# Side-chain changes in a minibinder against a RovC-like domain

A tyrosine, accompanied by leucines, methionines and several charged residues, marks a largely helical site on the target, a T6SS transcription factor RovC-like DNA binding domain-containing protein from Alphaproteobacteria.

Target sequence, possibly one domain of the protein: MSATGTTPIADLAPQSDDLTDYDHAHMTLYLRLYDAAESGASLQEVGEILFGIDAAKEPERAKRMYDSHLARARWMTEHGYRKLLEGGNG

Starting minibinder, 88 residues: SMKKLFKKILKAFEEYLETNEVDFTNALEFLDIAGGSEKYEELNFMLPKLRIIHIAIAQNPNSKKIKKEFKEEVEKFIKEIKKVIKKL

All structures were modeled, and every verdict on binding is a prediction from a computed interface score rather than a measurement. Each step applied changes to the incumbent, the best binder found up to that point.

## E41->A and Q59->R

The first step, E41->A with Q59->R, ranked lower than the starting design. On binder helix 3, R59 kept the glutamine's hydrogen bond and packing with target T77 and added a salt bridge to target E78. Position 41 had no stable contact in either form. The contacts did not explain the decline.

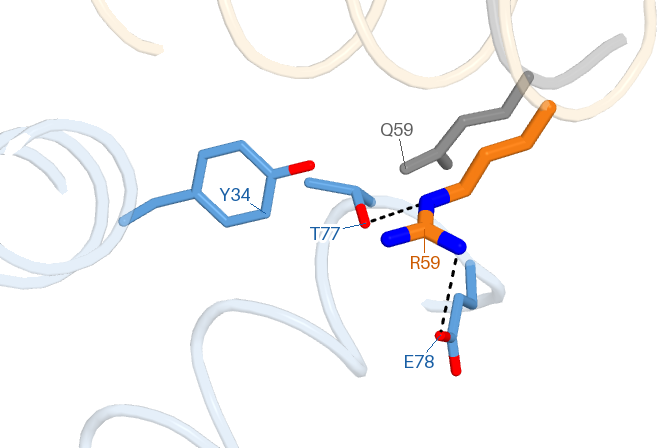
Q59->R beside target Y34, T77 and E78, with the old side chain gray, the new one orange and target residues blue. Each close-up shows one of several predicted models, with close polar atoms joined by dashes; some don't hold up in repeat predictions, and the text doesn't count them.

## G36->V, F45->G and I53->F

With G36->V, F45->G and I53->F, predicted binding was greatly reduced. Binder I53 had rested against target L85, while G36 and F45 had only grazed the target. The variant could not be placed reliably. A constrained loop, a glycine in helix 3 or crowding by the new ring could each have contributed.

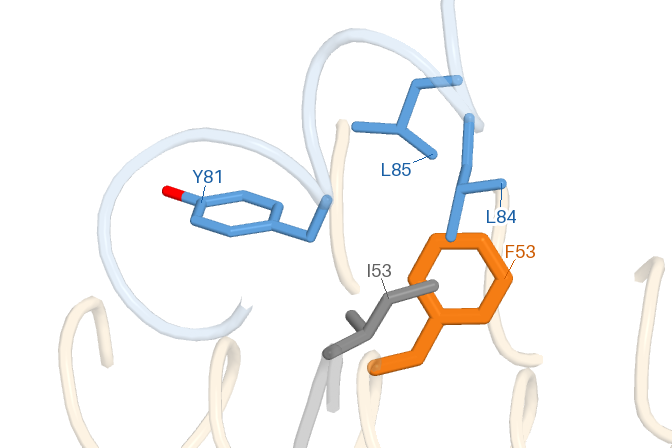
I53->F with target Y81, L84 and L85.

## L31->Y, E38->L and E69->M

The combination of L31->Y, E38->L and E69->M was inferior by the score. On binder helix 2, the tyrosine packed against target L31, which the leucine had only brushed. M69 retained contact with target L85, and loop position 38 stayed unengaged. Binder I52 lost target M27, which may have offset the new packing.

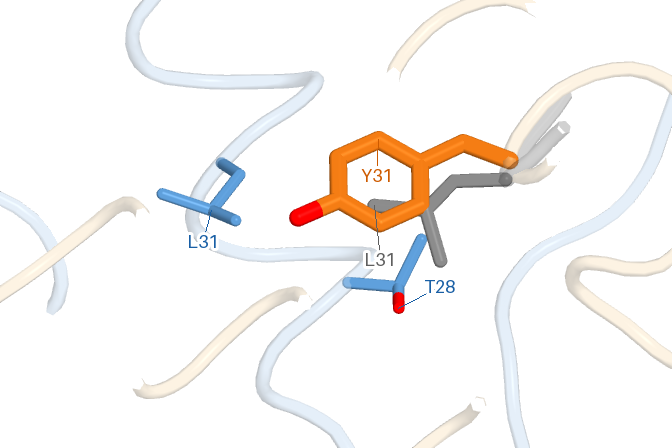
Binder L31->Y with target T28 and L31.

## D32->L and I33->L

Predicted binding improved with D32->L and I33->L, and this variant replaced the starting design as the incumbent. On helix 2, position 32 traded a salt bridge with target R32 for packing against the same residue, plausibly because arginine's hydrocarbon stem suits a leucine. Position 33 had no steady target contact before or after, although an indirect contribution could not be excluded. The gain came despite binder I52 losing target M27.

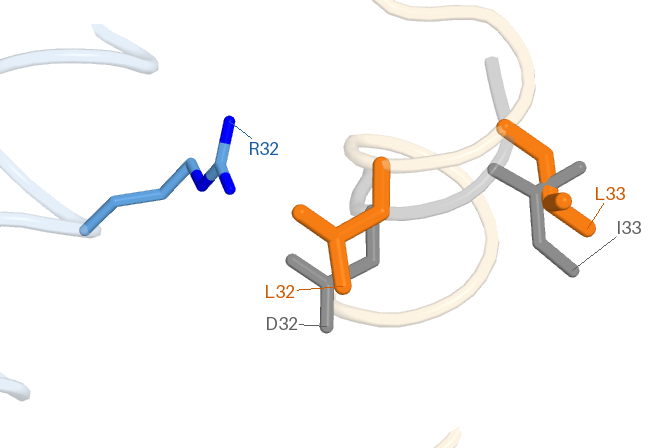
D32->L and I33->L with target R32.

## L28->M and E41->S

Computed binding went up sharply with L28->M and E41->S, and both were carried forward. Binder L28 had just reached target D35, whereas the longer, more flexible methionine settled against target L31. Binder I52 regained target M27, P48 lost target L31, and position 41 still had no lasting contact. Better hydrophobic fit from helix 2 was a reasonable explanation, but the step did not separate the two changes.

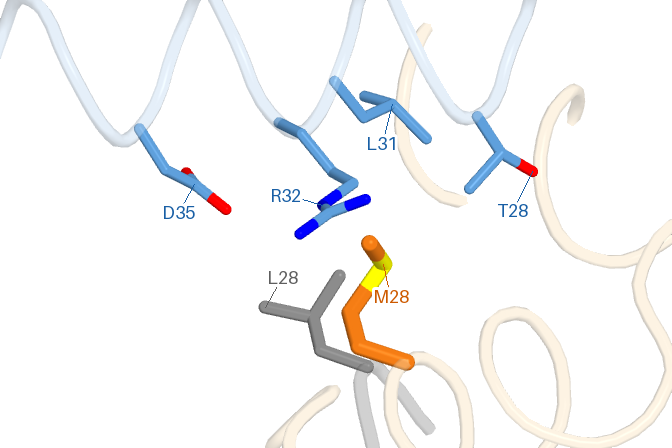
L28->M with target T28, L31, R32 and D35.

## G35->D, F45->Y and E69->D

Together, G35->D, F45->Y and E69->D were computed to be favorable, giving a new incumbent. In a binder loop, D35 formed a salt bridge with target R32 where glycine had made no steady contact, so the arginine now had both a charged and a nonpolar partner. Binder F45 had lain against target G90; Y45 instead packed against target H24 and M27 and hydrogen-bonded to the histidine.

On helix 4, the shorter D69 kept target L85 but gave up a salt bridge that E69 had by then formed with target R82. A like-charge approach between binder K65 and that arginine also disappeared. Any of the three changes might have supplied the benefit.

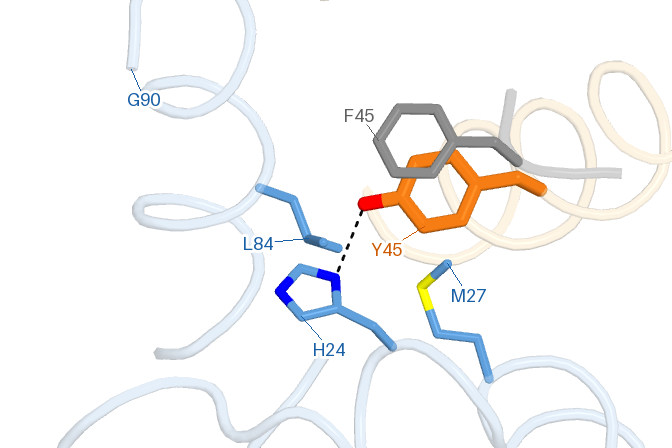
F45->Y with target H24, M27, L84 and G90.

## E38->P and P48->A

The pair E38->P and P48->A ranked below the incumbent. A48 still met target M27, as proline had, while loop position 38 lost its faint contact with target T4 and G5. Binder D35 gained target T28, but binder M28, K49 and R51 lost their respective interactions with target L31, M27 and D35. Because proline restricts the backbone, adding one and removing another may have shifted the helices.

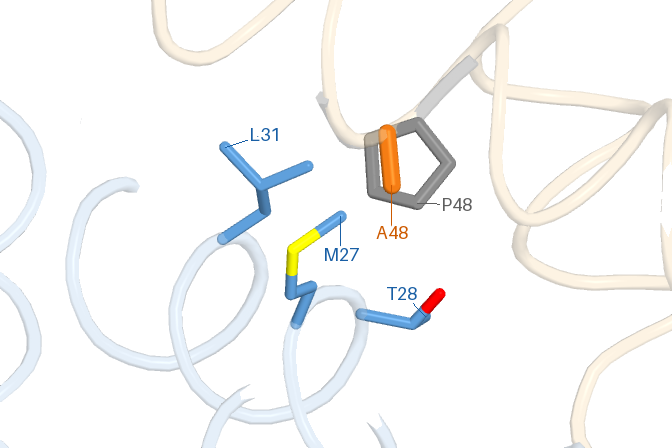
P48->A with target M27, T28 and L31.

## M28->L, Y45->F and P48->A

Combining M28->L, Y45->F and P48->A was computed to be strongly unfavorable. L28 left target L31 and merely skimmed target D35. F45 preserved packing with target H24 and M27 but, lacking a hydroxyl, lost the hydrogen bond. A48 kept target M27, while binder K49 lost it. The drop exceeded that of the previous step, which shared P48->A, suggesting that the methionine, the hydroxyl or both mattered.

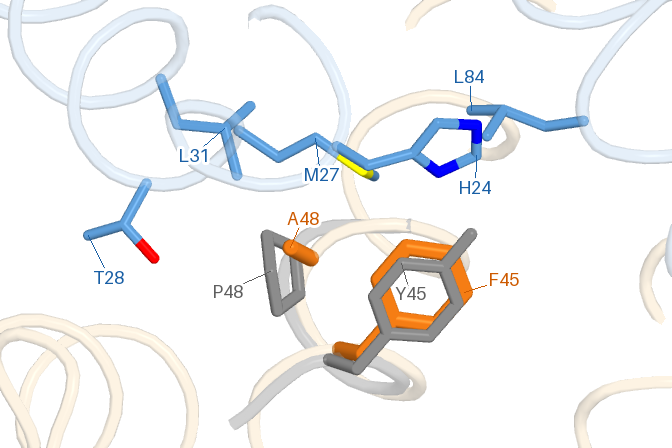
Y45->F and P48->A with target H24, M27, T28, L31 and L84.

## G36->V, P48->N and I52->Y

Computed binding went down with G36->V, P48->N and I52->Y. N48 added hydrogen bonds to target T28, and Y52 made one to the backbone of target M27 but lost the isoleucine's contact with target Y81. V36 gave up a light touch on target A3 and T4. Binder M28 also left target L31, and Y45 lost its hydrogen bond, so the new polar contacts may have come at the expense of the existing fit.

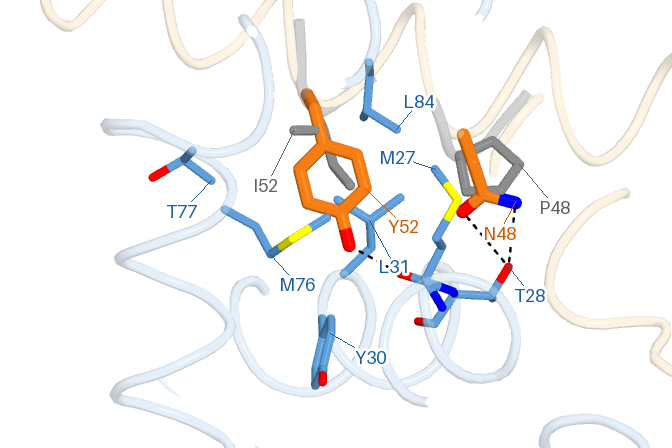
I52->Y and P48->N with target M27, T28, Y30, L31, M76, T77 and L84.

## I55->N and Q59->S

The variant carrying I55->N and Q59->S ranked far lower. On helix 3, I55 had packed against target Y34 and T77, and Q59 had hydrogen-bonded to that threonine. Both replacements made only glancing contact. Binder I52 also lost T77, although A56 gained it. Short polar side chains probably covered this patch too poorly.

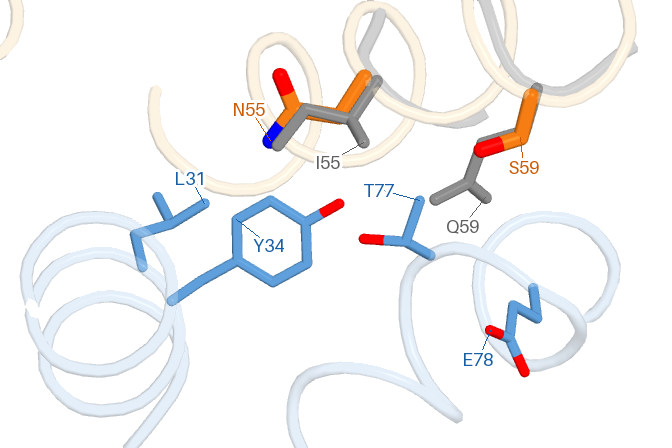
I55->N and Q59->S with target L31, Y34, T77 and E78.

## I55->L and Q59->I

At the same positions, I55->L and Q59->I reduced predicted binding. L55 retained target Y34 and T77, while I59 packed against target T77 and E78 without the glutamine's hydrogen bond. The decline was milder than with asparagine and serine, consistent with packing being useful here. The missing bond or altered side-chain shapes might account for the remaining deficit.

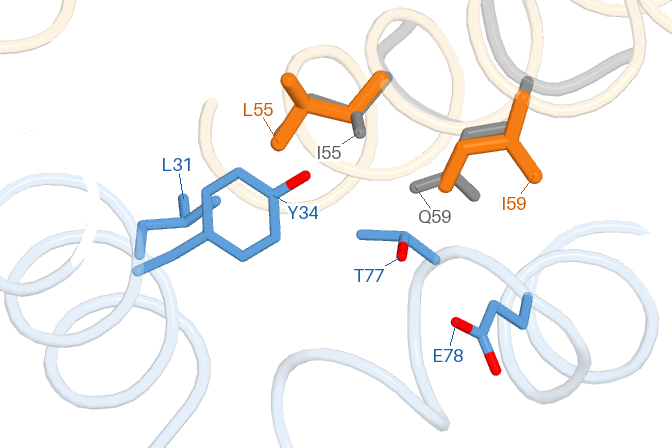
I55->L and Q59->I with target L31, Y34, T77 and E78.

## L32->A and R51->D

L32->A with R51->D was markedly inferior by the score. The small A32 scarcely reached target R32, against which leucine had packed. On helix 3, D51 still contacted target L31, but the incumbent's salt bridge from R51 to target D35 was gone. Placing a carboxylate near that acidic residue may have added repulsion to the loss of packing.

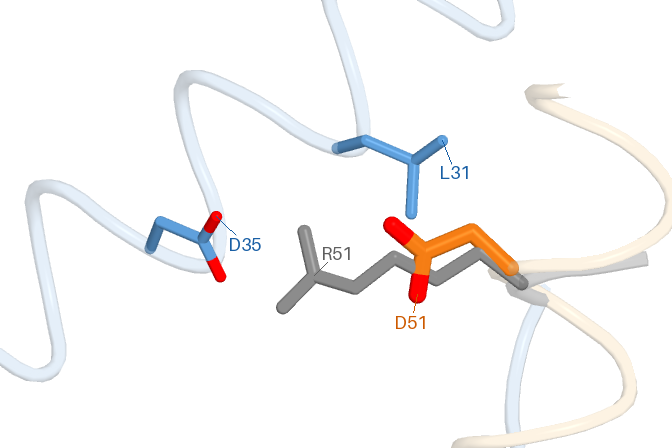
R51->D with target L31 and D35.

## M28->L, L32->F and R51->K

The changes M28->L, L32->F and R51->K were computed to be unfavorable. F32 kept target R32 and extended to target T28, but L28 lost target L31. K51 preserved the positive charge and packing without bridging to target D35. Elsewhere, binder Q59 gained a hydrogen bond to target Y34 and I52 lost target Y81. The added contacts apparently did not compensate for the losses.

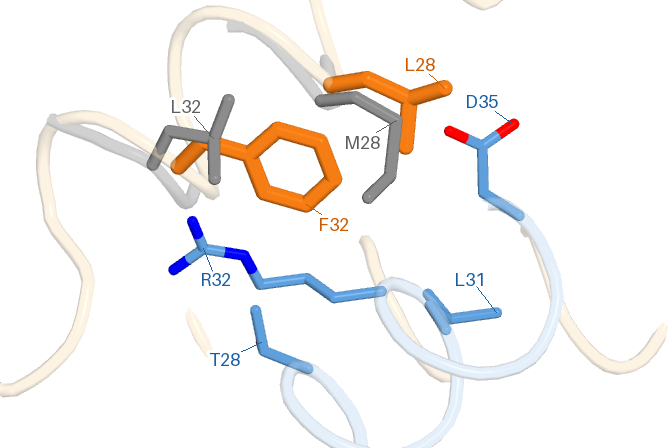
L32->F and M28->L with target T28, L31, R32 and D35.

## L32->W, Y45->N and I53->L

Computed binding fell steeply after L32->W, Y45->N and I53->L. W32 reached beyond target R32 to target I49 and L50, and L53 added target Y81 to its contact with L85. N45, however, lost all the tyrosine's interactions with target H24 and M27, and binder M28 left target L31. Removing the ring was a plausible cause, although the bulky tryptophan or the new leucine could also have disturbed the fit.

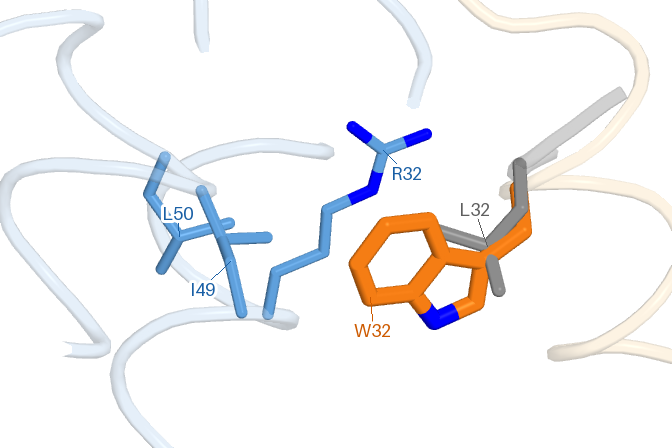
L32->W with target R32, I49 and L50.

## I52->H and N60->I

With I52->H and N60->I, the design ranked far below the incumbent. Binder I52 had nestled among target M27, L31, M76, T77, Y81 and L84, whereas loop residue N60 had only brushed Y81. No dependable bound arrangement emerged, so the new contacts were unknown. A polar imidazole in that largely nonpolar pocket seemed the likelier cause.

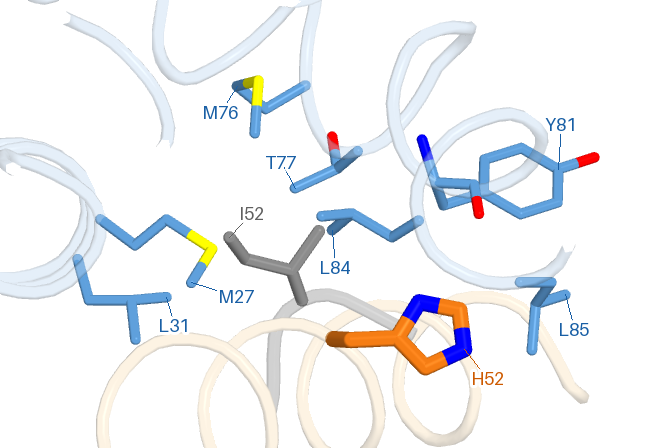
I52->H, with the variant laid onto the earlier design's pose, among target M27, L31, M76, T77, Y81, L84 and L85.

## R51->K and I66->V

Predicted binding was reduced by R51->K and I66->V. Lysine again kept target L31 but missed the salt bridge to target D35, suggesting that arginine's reach and geometry mattered beyond its charge. On helix 4, V66 maintained contact with target Y81, although binder I52 lost it. Binder Q59 gained a hydrogen bond to target Y34 but no longer packed against T77. Neither change was tested alone.

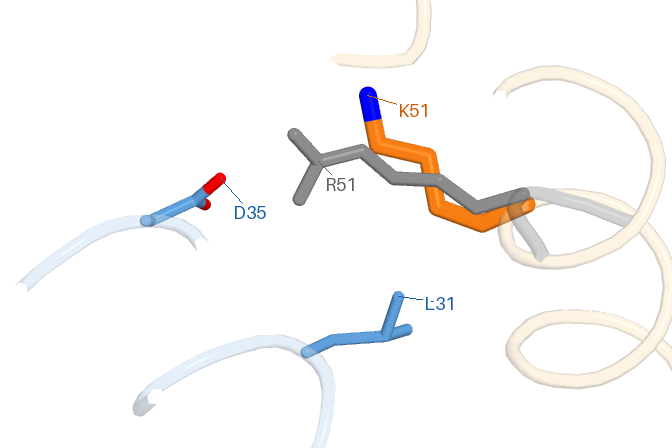
R51->K with target L31 and D35.

## The resulting design and the target's preferences

The best design overall came from the sixth step and carried L28->M, D32->L, I33->L, G35->D, E41->S, F45->Y and E69->D. It ranked far higher than the start, and its interface was predicted with confidence.

Final sequence: SMKKLFKKILKAFEEYLETNEVDFTNAMEFLLLADGSEKYSELNYMLPKLRIIHIAIAQNPNSKKIKKDFKEEVEKFIKEIKKVIKKL

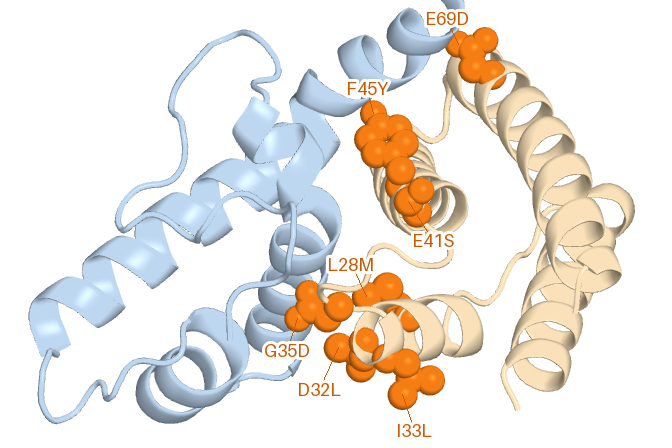
The final complex, with the target pale blue, the binder pale orange and side chains that differ from the start as orange spheres.

The predictions favored a nonpolar face on binder helix 3, with I52 in the central pocket, I55 against target Y34 and T77, and P48 against target M27. Binder I53, A56, I66 and D69 covered target Y81 and L85. Around this core, the preferred side chains both packed and made a polar interaction: tyrosine at 45 for target H24, arginine at 51 for target D35 and glutamine at 59 for target T77. On helix 2 and the following loop, the models favored a flexible methionine at 28 for target L31, with leucine at 32 and aspartate at 35 sharing target R32.

Because changes always came in groups, these individual preferences remained inferences. The predictions argued against histidine or tyrosine at binder position 52, short polar residues at 55 and 59, loss of the ring at 45, and lysine or aspartate at 51. They also gave little support for adding contacts at the cost of established ones.